# Nanobody design against a bacterial 2Fe-2S iron-sulfur cluster-binding protein

Target sequence: MAGDREFEVELARSGVTLRVPARTSILDVVESAGLADLGSCYQGTCGSCETKLLAGSPDHRDSVLSADERAAGASMMLCVSRCASPRLVLDL

Starting nanobody, numbered sequentially like the target: QVQLVESGGGLVQAGGSLRLSCAASRRTLIIVAMAWFRQAPGKEREFVAKIYSHNGRTTYGDSVKGRFTISRDKGKNTVYLQMDSLKPEDTAVYYCAAEALEGLYTDYDYEEYWGQGTQVTVSS

Here is the predicted structure of the unmutated complex.
């Protein structure tokens, strides 16, 4: 959305690094590259795109995780959530 | 690299229809999405419509929702913008854009490609 910035995502299991543009979700980028097939609602409400976060600071925008889960930063919803650090490392 | 060529622009009366097309070439790129933007004189460029290559999902700008339809052909090399119920405020240069991942092996960068634009003029 407005004010969103691009960032990098490293997919630790695939060994791939992707740049996520400001106007496109992590999920759409990763799925376009053929490295995941997680999407269902694309709205941050169903939980199907939840992915373990190995490094970096998420910008949580979902309606699934509790406040404690968001603070722990152990996972994030790739369809809507973004990055507050320059880079994320995901367990994909 | 991707070359984008728009066509289909022109002059049309209010209430009429036009169909824009944008042909894209591909090399070793992963096309994430193709989109239409527009810019009227003295205004900032405005998002119109977007279609995602991997699943065909579409999104629209609020000002065109319900009137414009983005689509793609077989093979996904050409995208279209069907513009119905046109209004004078739709007058603008319409730009095709492509969002792509470029890279080798394990490192992909985002690239944004733009066409030259095609003029759409809607007379009252």
């Amino acid at each position: 959305m407005a004010g969103d910035r691009e960032f990098e995502v490293e997919l630790a299991r695939s060994g791939v690094t992707l740049r996520v543009p400001a106007r496109t979700s992590i999920l759409d980028v990763v799925e376009s590259a053929g490295l995941a097939d997680l999407g269902s609602c694309y709205q941050g409400t169903c939980g199907s795109c939840e992915t373990k976060l190995l490094a970096g600071s998420p910008d949580h925008r979902d309606s699934v995780l509790s406040a404690d889960e968001r603070a722990a930063g152990a996972s994030m919803m790739l369809c809507v959530s973004r990055c507050a650090s320059p880079r994320l490392v995901l367990d994909l | 690299q991707v070359q984008l060529v728009e066509s289909g622009g022109g002059l049309v009366q209010a209430g009429g229809s036009l169909r824009l097309s944008c042909a894209a070439s591909r090399r070793t790129l992963i096309i994430v999405a193709m989109a239409w933007f527009r810019q009227a004189p003295g205004k900032e460029r405005e998002f119109v419509a977007k279609i995602y290559s991997h699943n065909g999902r579409t999104t629209y700008g609020d000002s065109v929702k319900g009137r414009f339809t983005i689509s793609r052909d077989k093979g996904k090399n050409t995208v279209y913008l069907q513009m119905d119920s046109l209004k004078p405020e739709d007058t603008a240069v319409y730009y095709c854009a492509a969002e792509a991942l470029e890279g080798l092996y394990t490192d992909y960068d985002y690239e944004e490609y733009w066409g030259q634009g095609t003029q759409v003029t809607v007379s009252s």

All structures and outcomes here come from computer predictions, and none has been confirmed by experiment.

## Round 1

The starting binder cannot be placed reliably on the target, so D107 in its CDR3 loop has no known partner. What does D107Y do?

It brings a large predicted gain and becomes the baseline. Y107 hydrogen-bonds to target E8 and rests against T17. Tyrosine probably suits these strand residues because it offers a ring and a hydrogen-bond donor, whereas aspartate could repel E8.

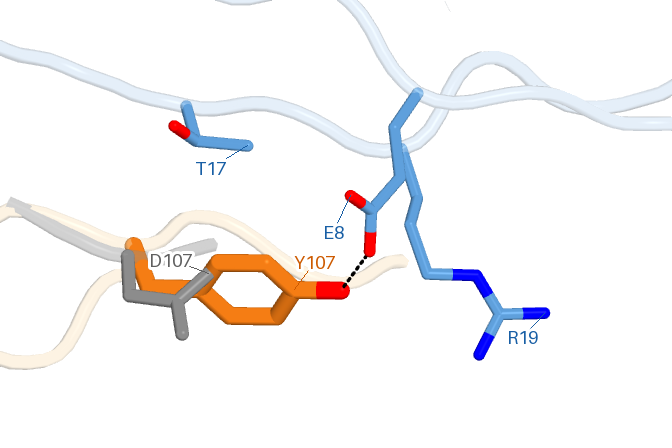
D107Y near target E8, T17 and R19, with the old side chain gray, the new one orange and target residues blue. The close-ups each come from a single predicted structure, whose polar contacts are dashed; the description keeps to bonds found in a majority of the models.

## Round 2

Binder Y52, in CDR2, lies against target D28, while binder T106, in CDR3, shares a backbone hydrogen bond with target T17. How does Y52L/T106G fare?

The pair is predicted to diminish binding. Both contacts survive, but binder K50 and N55 lose their hydrogen bonds to target T24 and Y42, respectively. A smaller side chain or a more flexible backbone could be responsible.

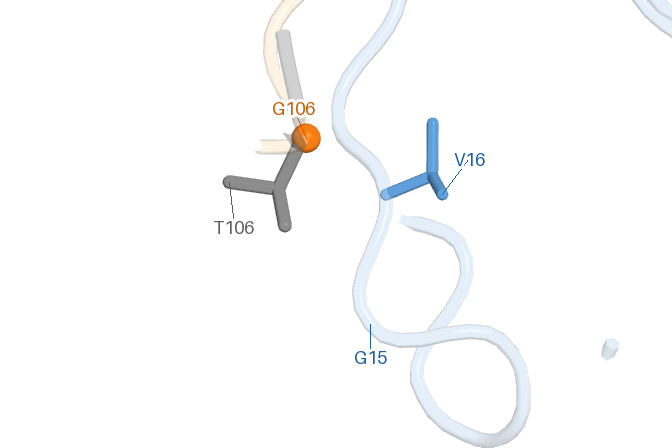
T106G beside target G15 and V16.

## Round 3

Binder E99, in CDR3, touches target P21 and hydrogen-bonds to T24. What follows from E99Q?

A predicted loss follows, although glutamine keeps both interactions. Binder Y107 adds a hydrogen bond to target R19, while binder F37 leaves target R23 and binder K50 loses its bond to target T24. These indirect shifts may explain the result.

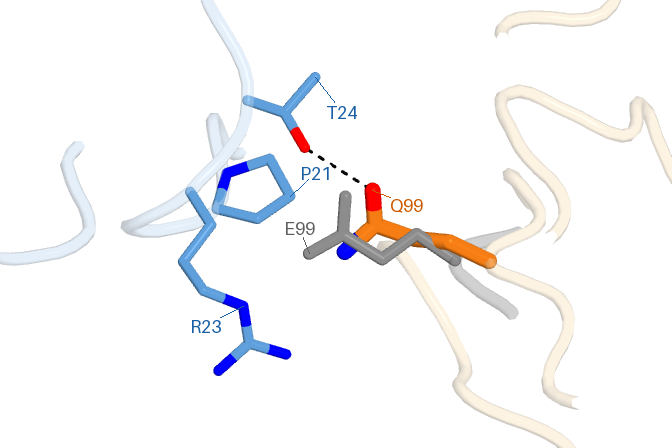
E99Q with target P21, R23 and T24.

## Round 4

In CDR2, binder H54 meets the target helix at D28, E31 and S32, hydrogen-bonding to the last two. What is the effect of H54L?

The predicted loss is large, leaving no reliable placement. Leucine cannot form side-chain hydrogen bonds, which this polar helix face seems to need.

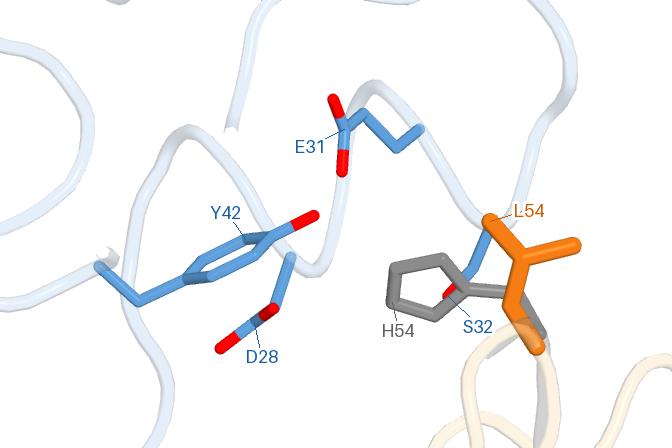
H54L among target D28, E31, S32 and Y42.

## Round 5

Binder R57, in CDR2, forms a salt bridge with target D28 and leans on Y42. Binder Y110, in CDR3, hydrogen-bonds to target E6 and covers E6, R19, V20 and P21. What happens with R57Y/Y110N?

Predicted binding falls sharply, and the complex becomes uncertain. A charge pair and a broad aromatic contact are removed together, so their shares cannot be separated.

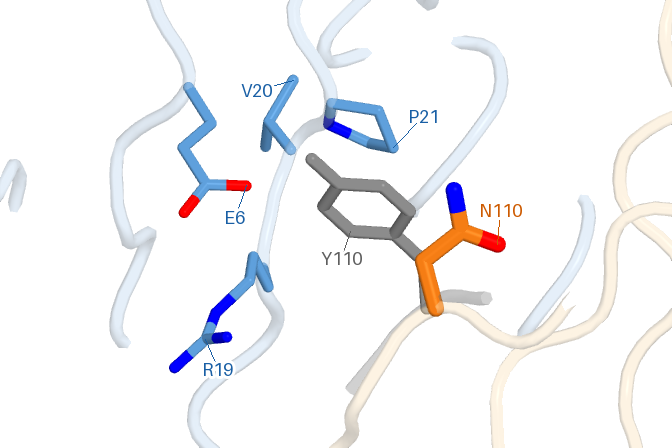
Y110N near target E6, R19, V20 and P21.

## Round 6

Binder K50, in CDR2, hydrogen-bonds to target T24 and the backbone of R23, and binder Y52 touches target D28. How does K50D/Y52E compare with the baseline?

It gives a predicted loss. The binder docks differently, with E52 forming a salt bridge to target R23 and D50 finding no lasting partner. Two new acids may fit poorly near target D28 in the earlier orientation.

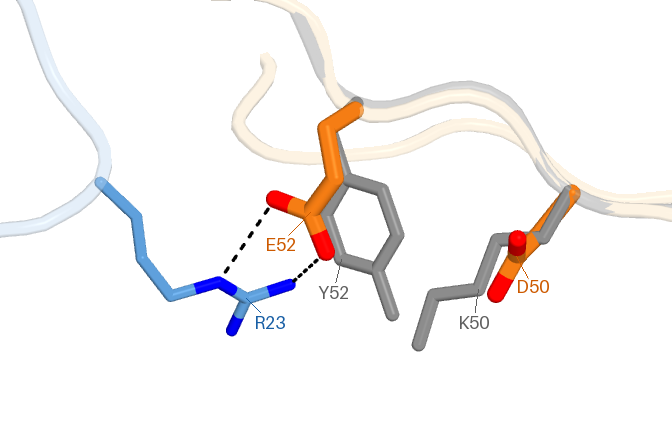
K50D/Y52E near target R23, with the old binder superimposed on the new pose.

## Round 7

What does K50Y do alone, replacing the binder lysine that bonds to target R23 and T24?

It is predicted to diminish binding greatly, and no dependable pose emerges. The bulky ring may not fit where a flexible chain does.

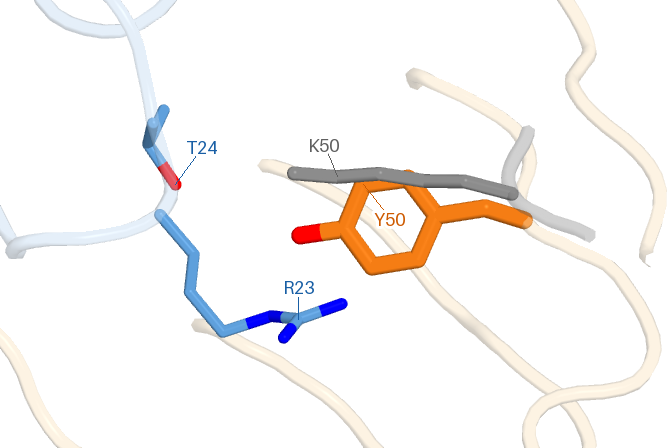
K50Y beside target R23 and T24.

## Round 8

Binder D109, in CDR3, sits against target R19 in a salt bridge. Where does D109Y lead?

It leads to a predicted loss. Tyrosine only grazes R19, binder Y110 loses target E6, and binder F37 loses target R23. The charge pair probably helps position this stretch of loop.

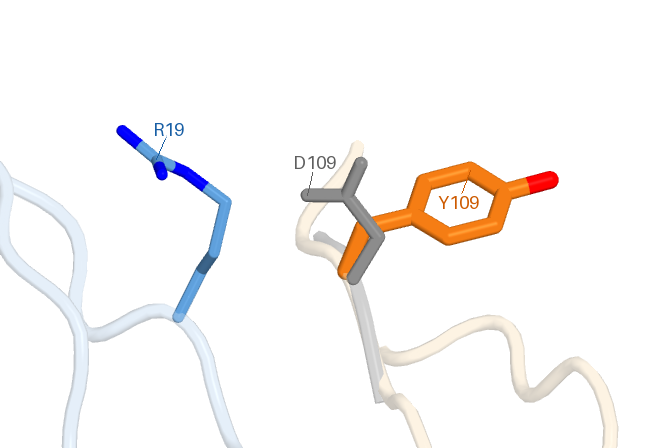
D109Y next to target R19.

## Round 9

Binder Y110 spans target E6 and R19 through P21, and binder E112, also in CDR3, forms a salt bridge with target R23. What comes of Y110S/E112N?

The changes are predicted to diminish binding. S110 retains only target P21, and N112 hardly reaches target R23. Binder F37 and D109 also lose packing. Reduced coverage and the missing charge could both contribute.

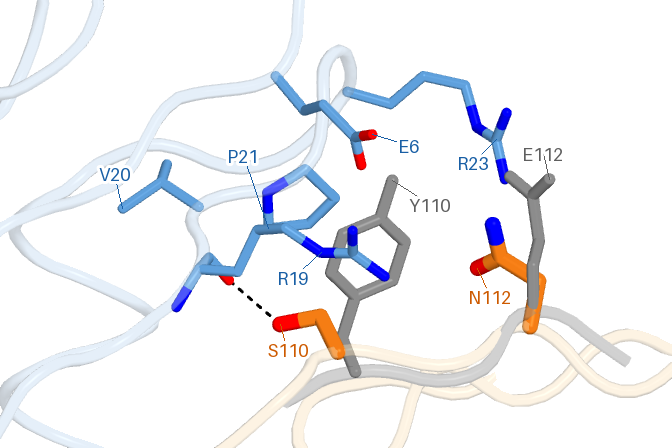
Y110S/E112N with target E6, R19, V20, P21 and R23.

## Round 10

Binder T106 pairs with the backbone of target T17, and binder Y110 covers the patch from target E6 to P21. How does T106G/Y110R turn out?

A large predicted loss results, with no trustworthy placement. Arginine could attract target E6 but also repel R19, and glycine may loosen the loop. Neither effect is isolated.

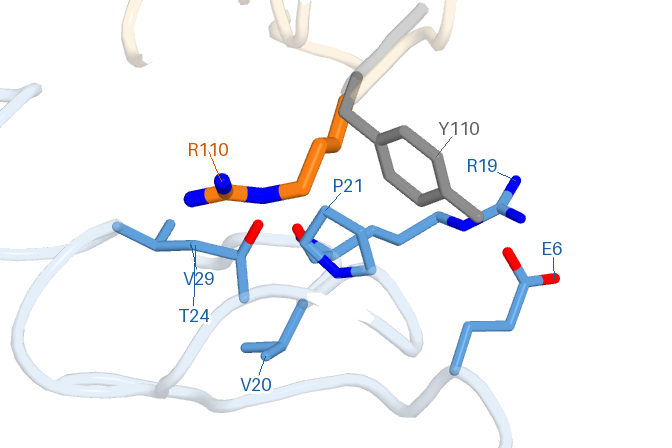
Y110R near target E6, R19, V20 and P21, with the variant superimposed on the earlier pose.

## Round 11

Binder T106 bonds to target T17 through its backbone. What does the single change T106I do?

It yields a predicted loss, though the backbone bond remains. Binder Y107 gains a hydrogen bond to target R19, but binder Y110 loses target E6 and binder F37 loses target R23. The larger, nonpolar side chain may nudge the loop.

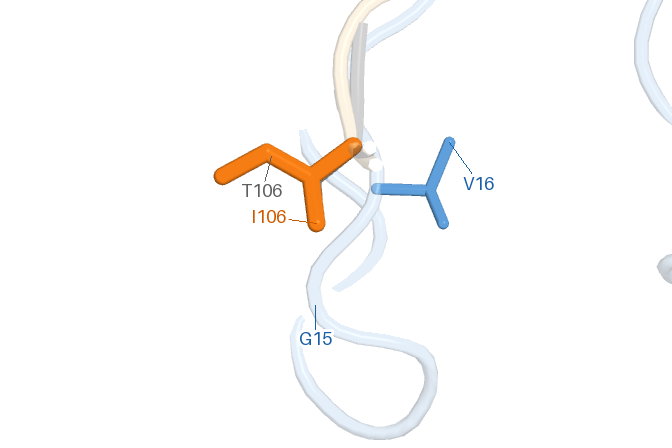
T106I beside target G15 and V16.

## Round 12

What happens when Y110P replaces the binder tyrosine that touches target E6, R19, V20 and P21?

The predicted loss is severe, and the pose is no longer reliable. Proline removes the aromatic ring and hydroxyl while constraining the backbone. Every replacement at 110 has accompanied a loss, suggesting that the tyrosine matters, though only this one stands alone.

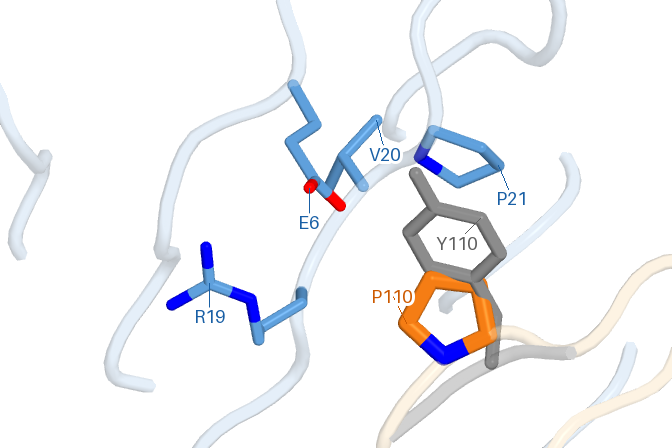
Y110P with target E6, R19, V20 and P21.

## Round 13

Neither binder S53, in CDR2, nor G103, in CDR3, consistently touches the target. What does S53W/G103E do?

The pair is predicted to boost binding and joins D107Y in the new baseline. Neither new residue makes a steady contact. Binder L101 gains packing on target S32, and binder Y108 on target L35, while binder I30, F37 and K50 each lose an interaction. The loops may settle differently, but the contacts do not reveal which change helps.

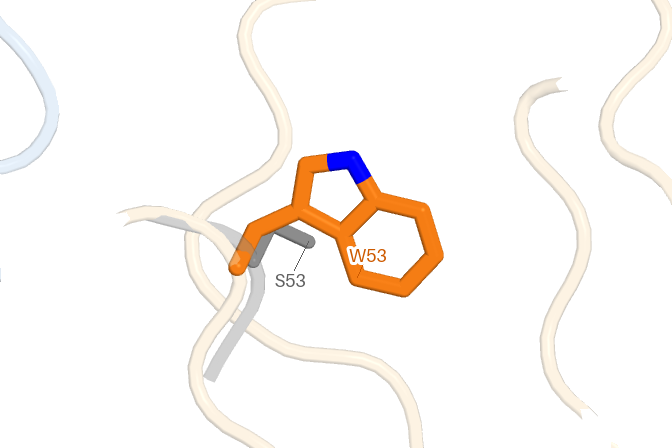
S53W, with no target residue close enough to draw.

## Round 14

Binder Y107 hydrogen-bonds to target E8 and rests on T17. What is the effect of Y107D on this baseline?

It causes a large predicted loss. Aspartate scarcely touches target T17, and binder T106 loses its backbone bond there, although binder D109 gains packing on target R19. As in round 1, tyrosine appears to secure the loop against the strand.

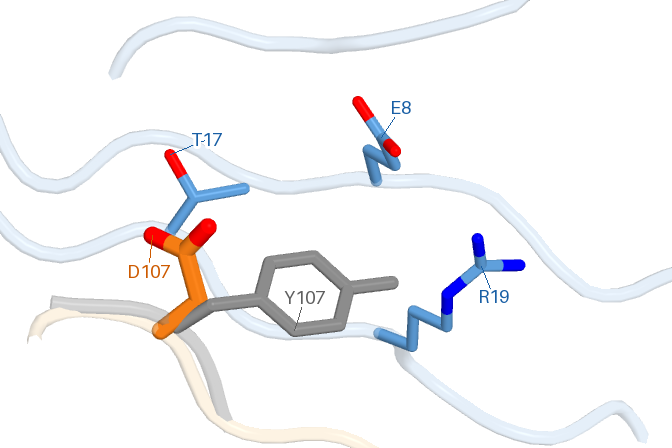
Y107D near target E8, T17 and R19.

## Round 15

Binder L101, in CDR3, nestles against V29, S32 and A33 of the target helix. How does L101T fare?

It is predicted to diminish binding sharply. Threonine holds no steady contact, and binder H54 loses its hydrogen bonds to the helix, despite new packing by binder I30 and V32. This largely nonpolar patch probably needs leucine's reach.

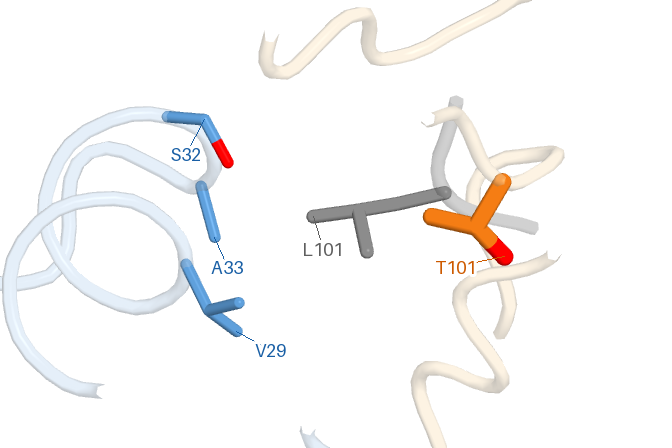
L101T facing target V29, S32 and A33.

## Round 16

With binder L101 on the target helix and binder E112 paired with target R23, what does L101V/E112W produce?

It produces a large predicted loss and no convincing complex. Valine is nonpolar but shorter than leucine, and tryptophan cannot form the salt bridge. Either could be the cause.

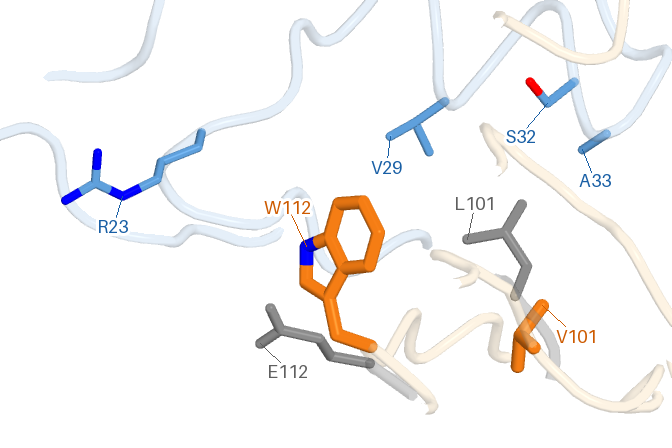
L101V/E112W with target R23, V29, S32 and A33.

## Round 17

Binder K50 now only brushes target R23 and T24. What follows from K50Q?

Predicted binding is essentially unchanged, and the baseline keeps lysine. Glutamine has no stable partner, while binder E99 and D109 gain packing on target P21 and R19, respectively. The positive charge seems dispensable in this setting.

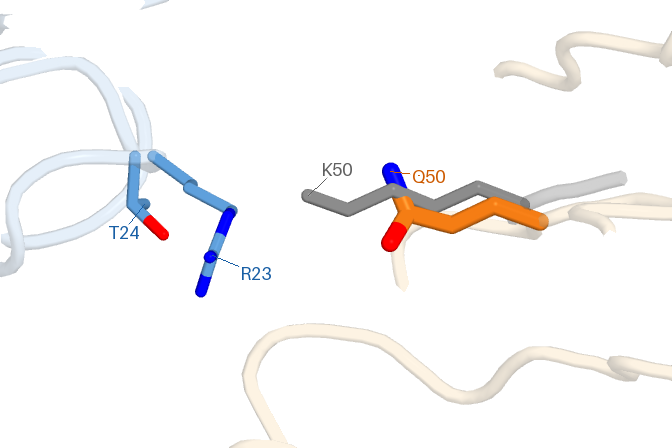
K50Q beside target R23 and T24.

## Round 18

Binder E99 now forms a salt bridge with target R23 and hydrogen-bonds to T24. What does E99L do?

It gives a predicted gain and enters the baseline. Leucine packs against target P21 and T24, and binder D109 gains packing on target R19. Nonpolar contact apparently outweighs the lost polar bonds. Glutamine in round 3 also removed the charge, but without offering a nonpolar replacement.

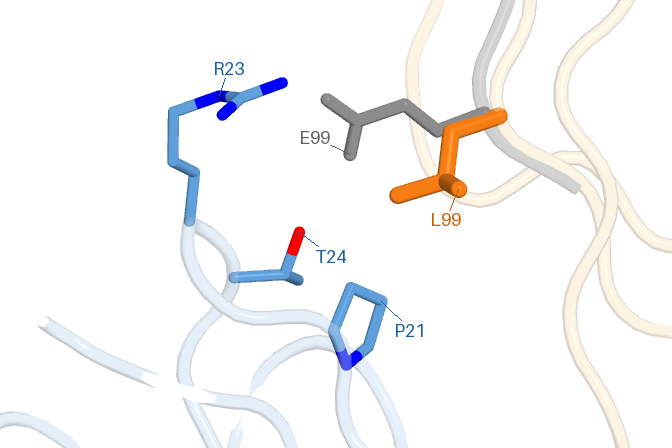
E99L with target P21, R23 and T24.

## Round 19

Binder T106 touches target V16 and pairs with the T17 backbone, while binder Y107 engages target E8 and T17. How does T106V/Y107D compare?

It is predicted to diminish binding. V106 only skims target G15, V16 and T17. D107 touches target T17 and bonds to its backbone, but lacks the bond to E8. Round 14 suggests that removing the tyrosine contributes, leaving valine's role uncertain.

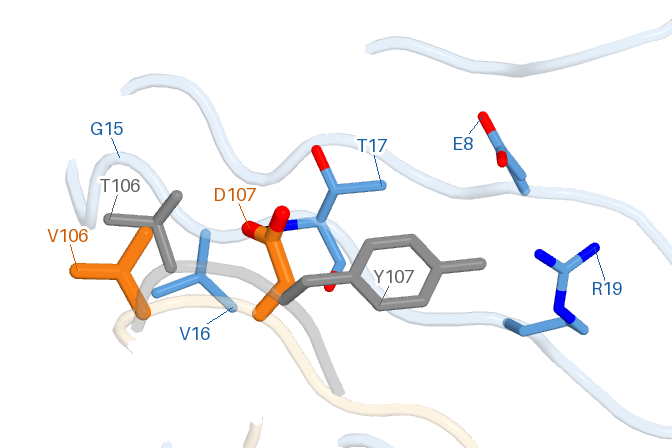
T106V/Y107D near target E8, G15, V16, T17 and R19.

## What the target favors

The best design comes from round 18 and carries S53W/E99L/G103E/D107Y, with a confidently modelled interface and a large predicted gain over the start.

Final sequence: QVQLVESGGGLVQAGGSLRLSCAASRRTLIIVAMAWFRQAPGKEREFVAKIYWHNGRTTYGDSVKGRFTISRDKGKNTVYLQMDSLKPEDTAVYYCAALALEELYTYYDYEEYWGQGTQVTVSS

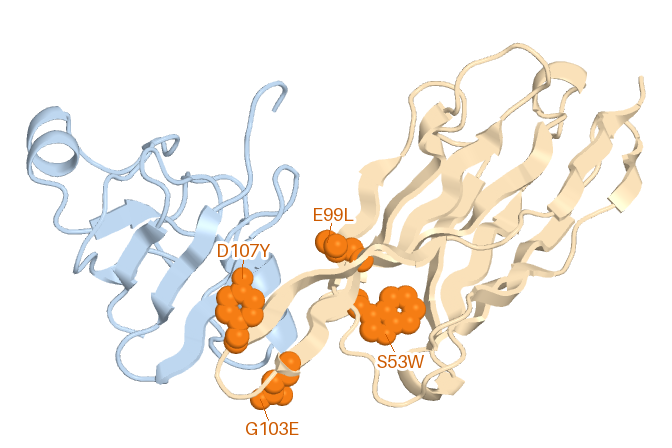
The final complex, with the target pale blue, the binder pale orange and side chains that differ from the start as orange spheres.

The predictions favor a CDR3 laid along the target strand, with the backbones of binder T106 and Y108 bonding to target T17, and that of Y108 also to R19. They favor tyrosines at binder 107 and 110 to reach target E8 and E6, and an acid at binder 109 for target R19. Leucine suits binder 99, against target P21 and T24, and binder 101, against the helix. In CDR2, binder H54 bonds to target E31, while binder R57, changed only in combination, pairs with target D28.

The predictions discourage an acid at binder 107, shorter side chains at 101, leucine at 54, tyrosine at 50 or 109, and replacing T106 or Y110.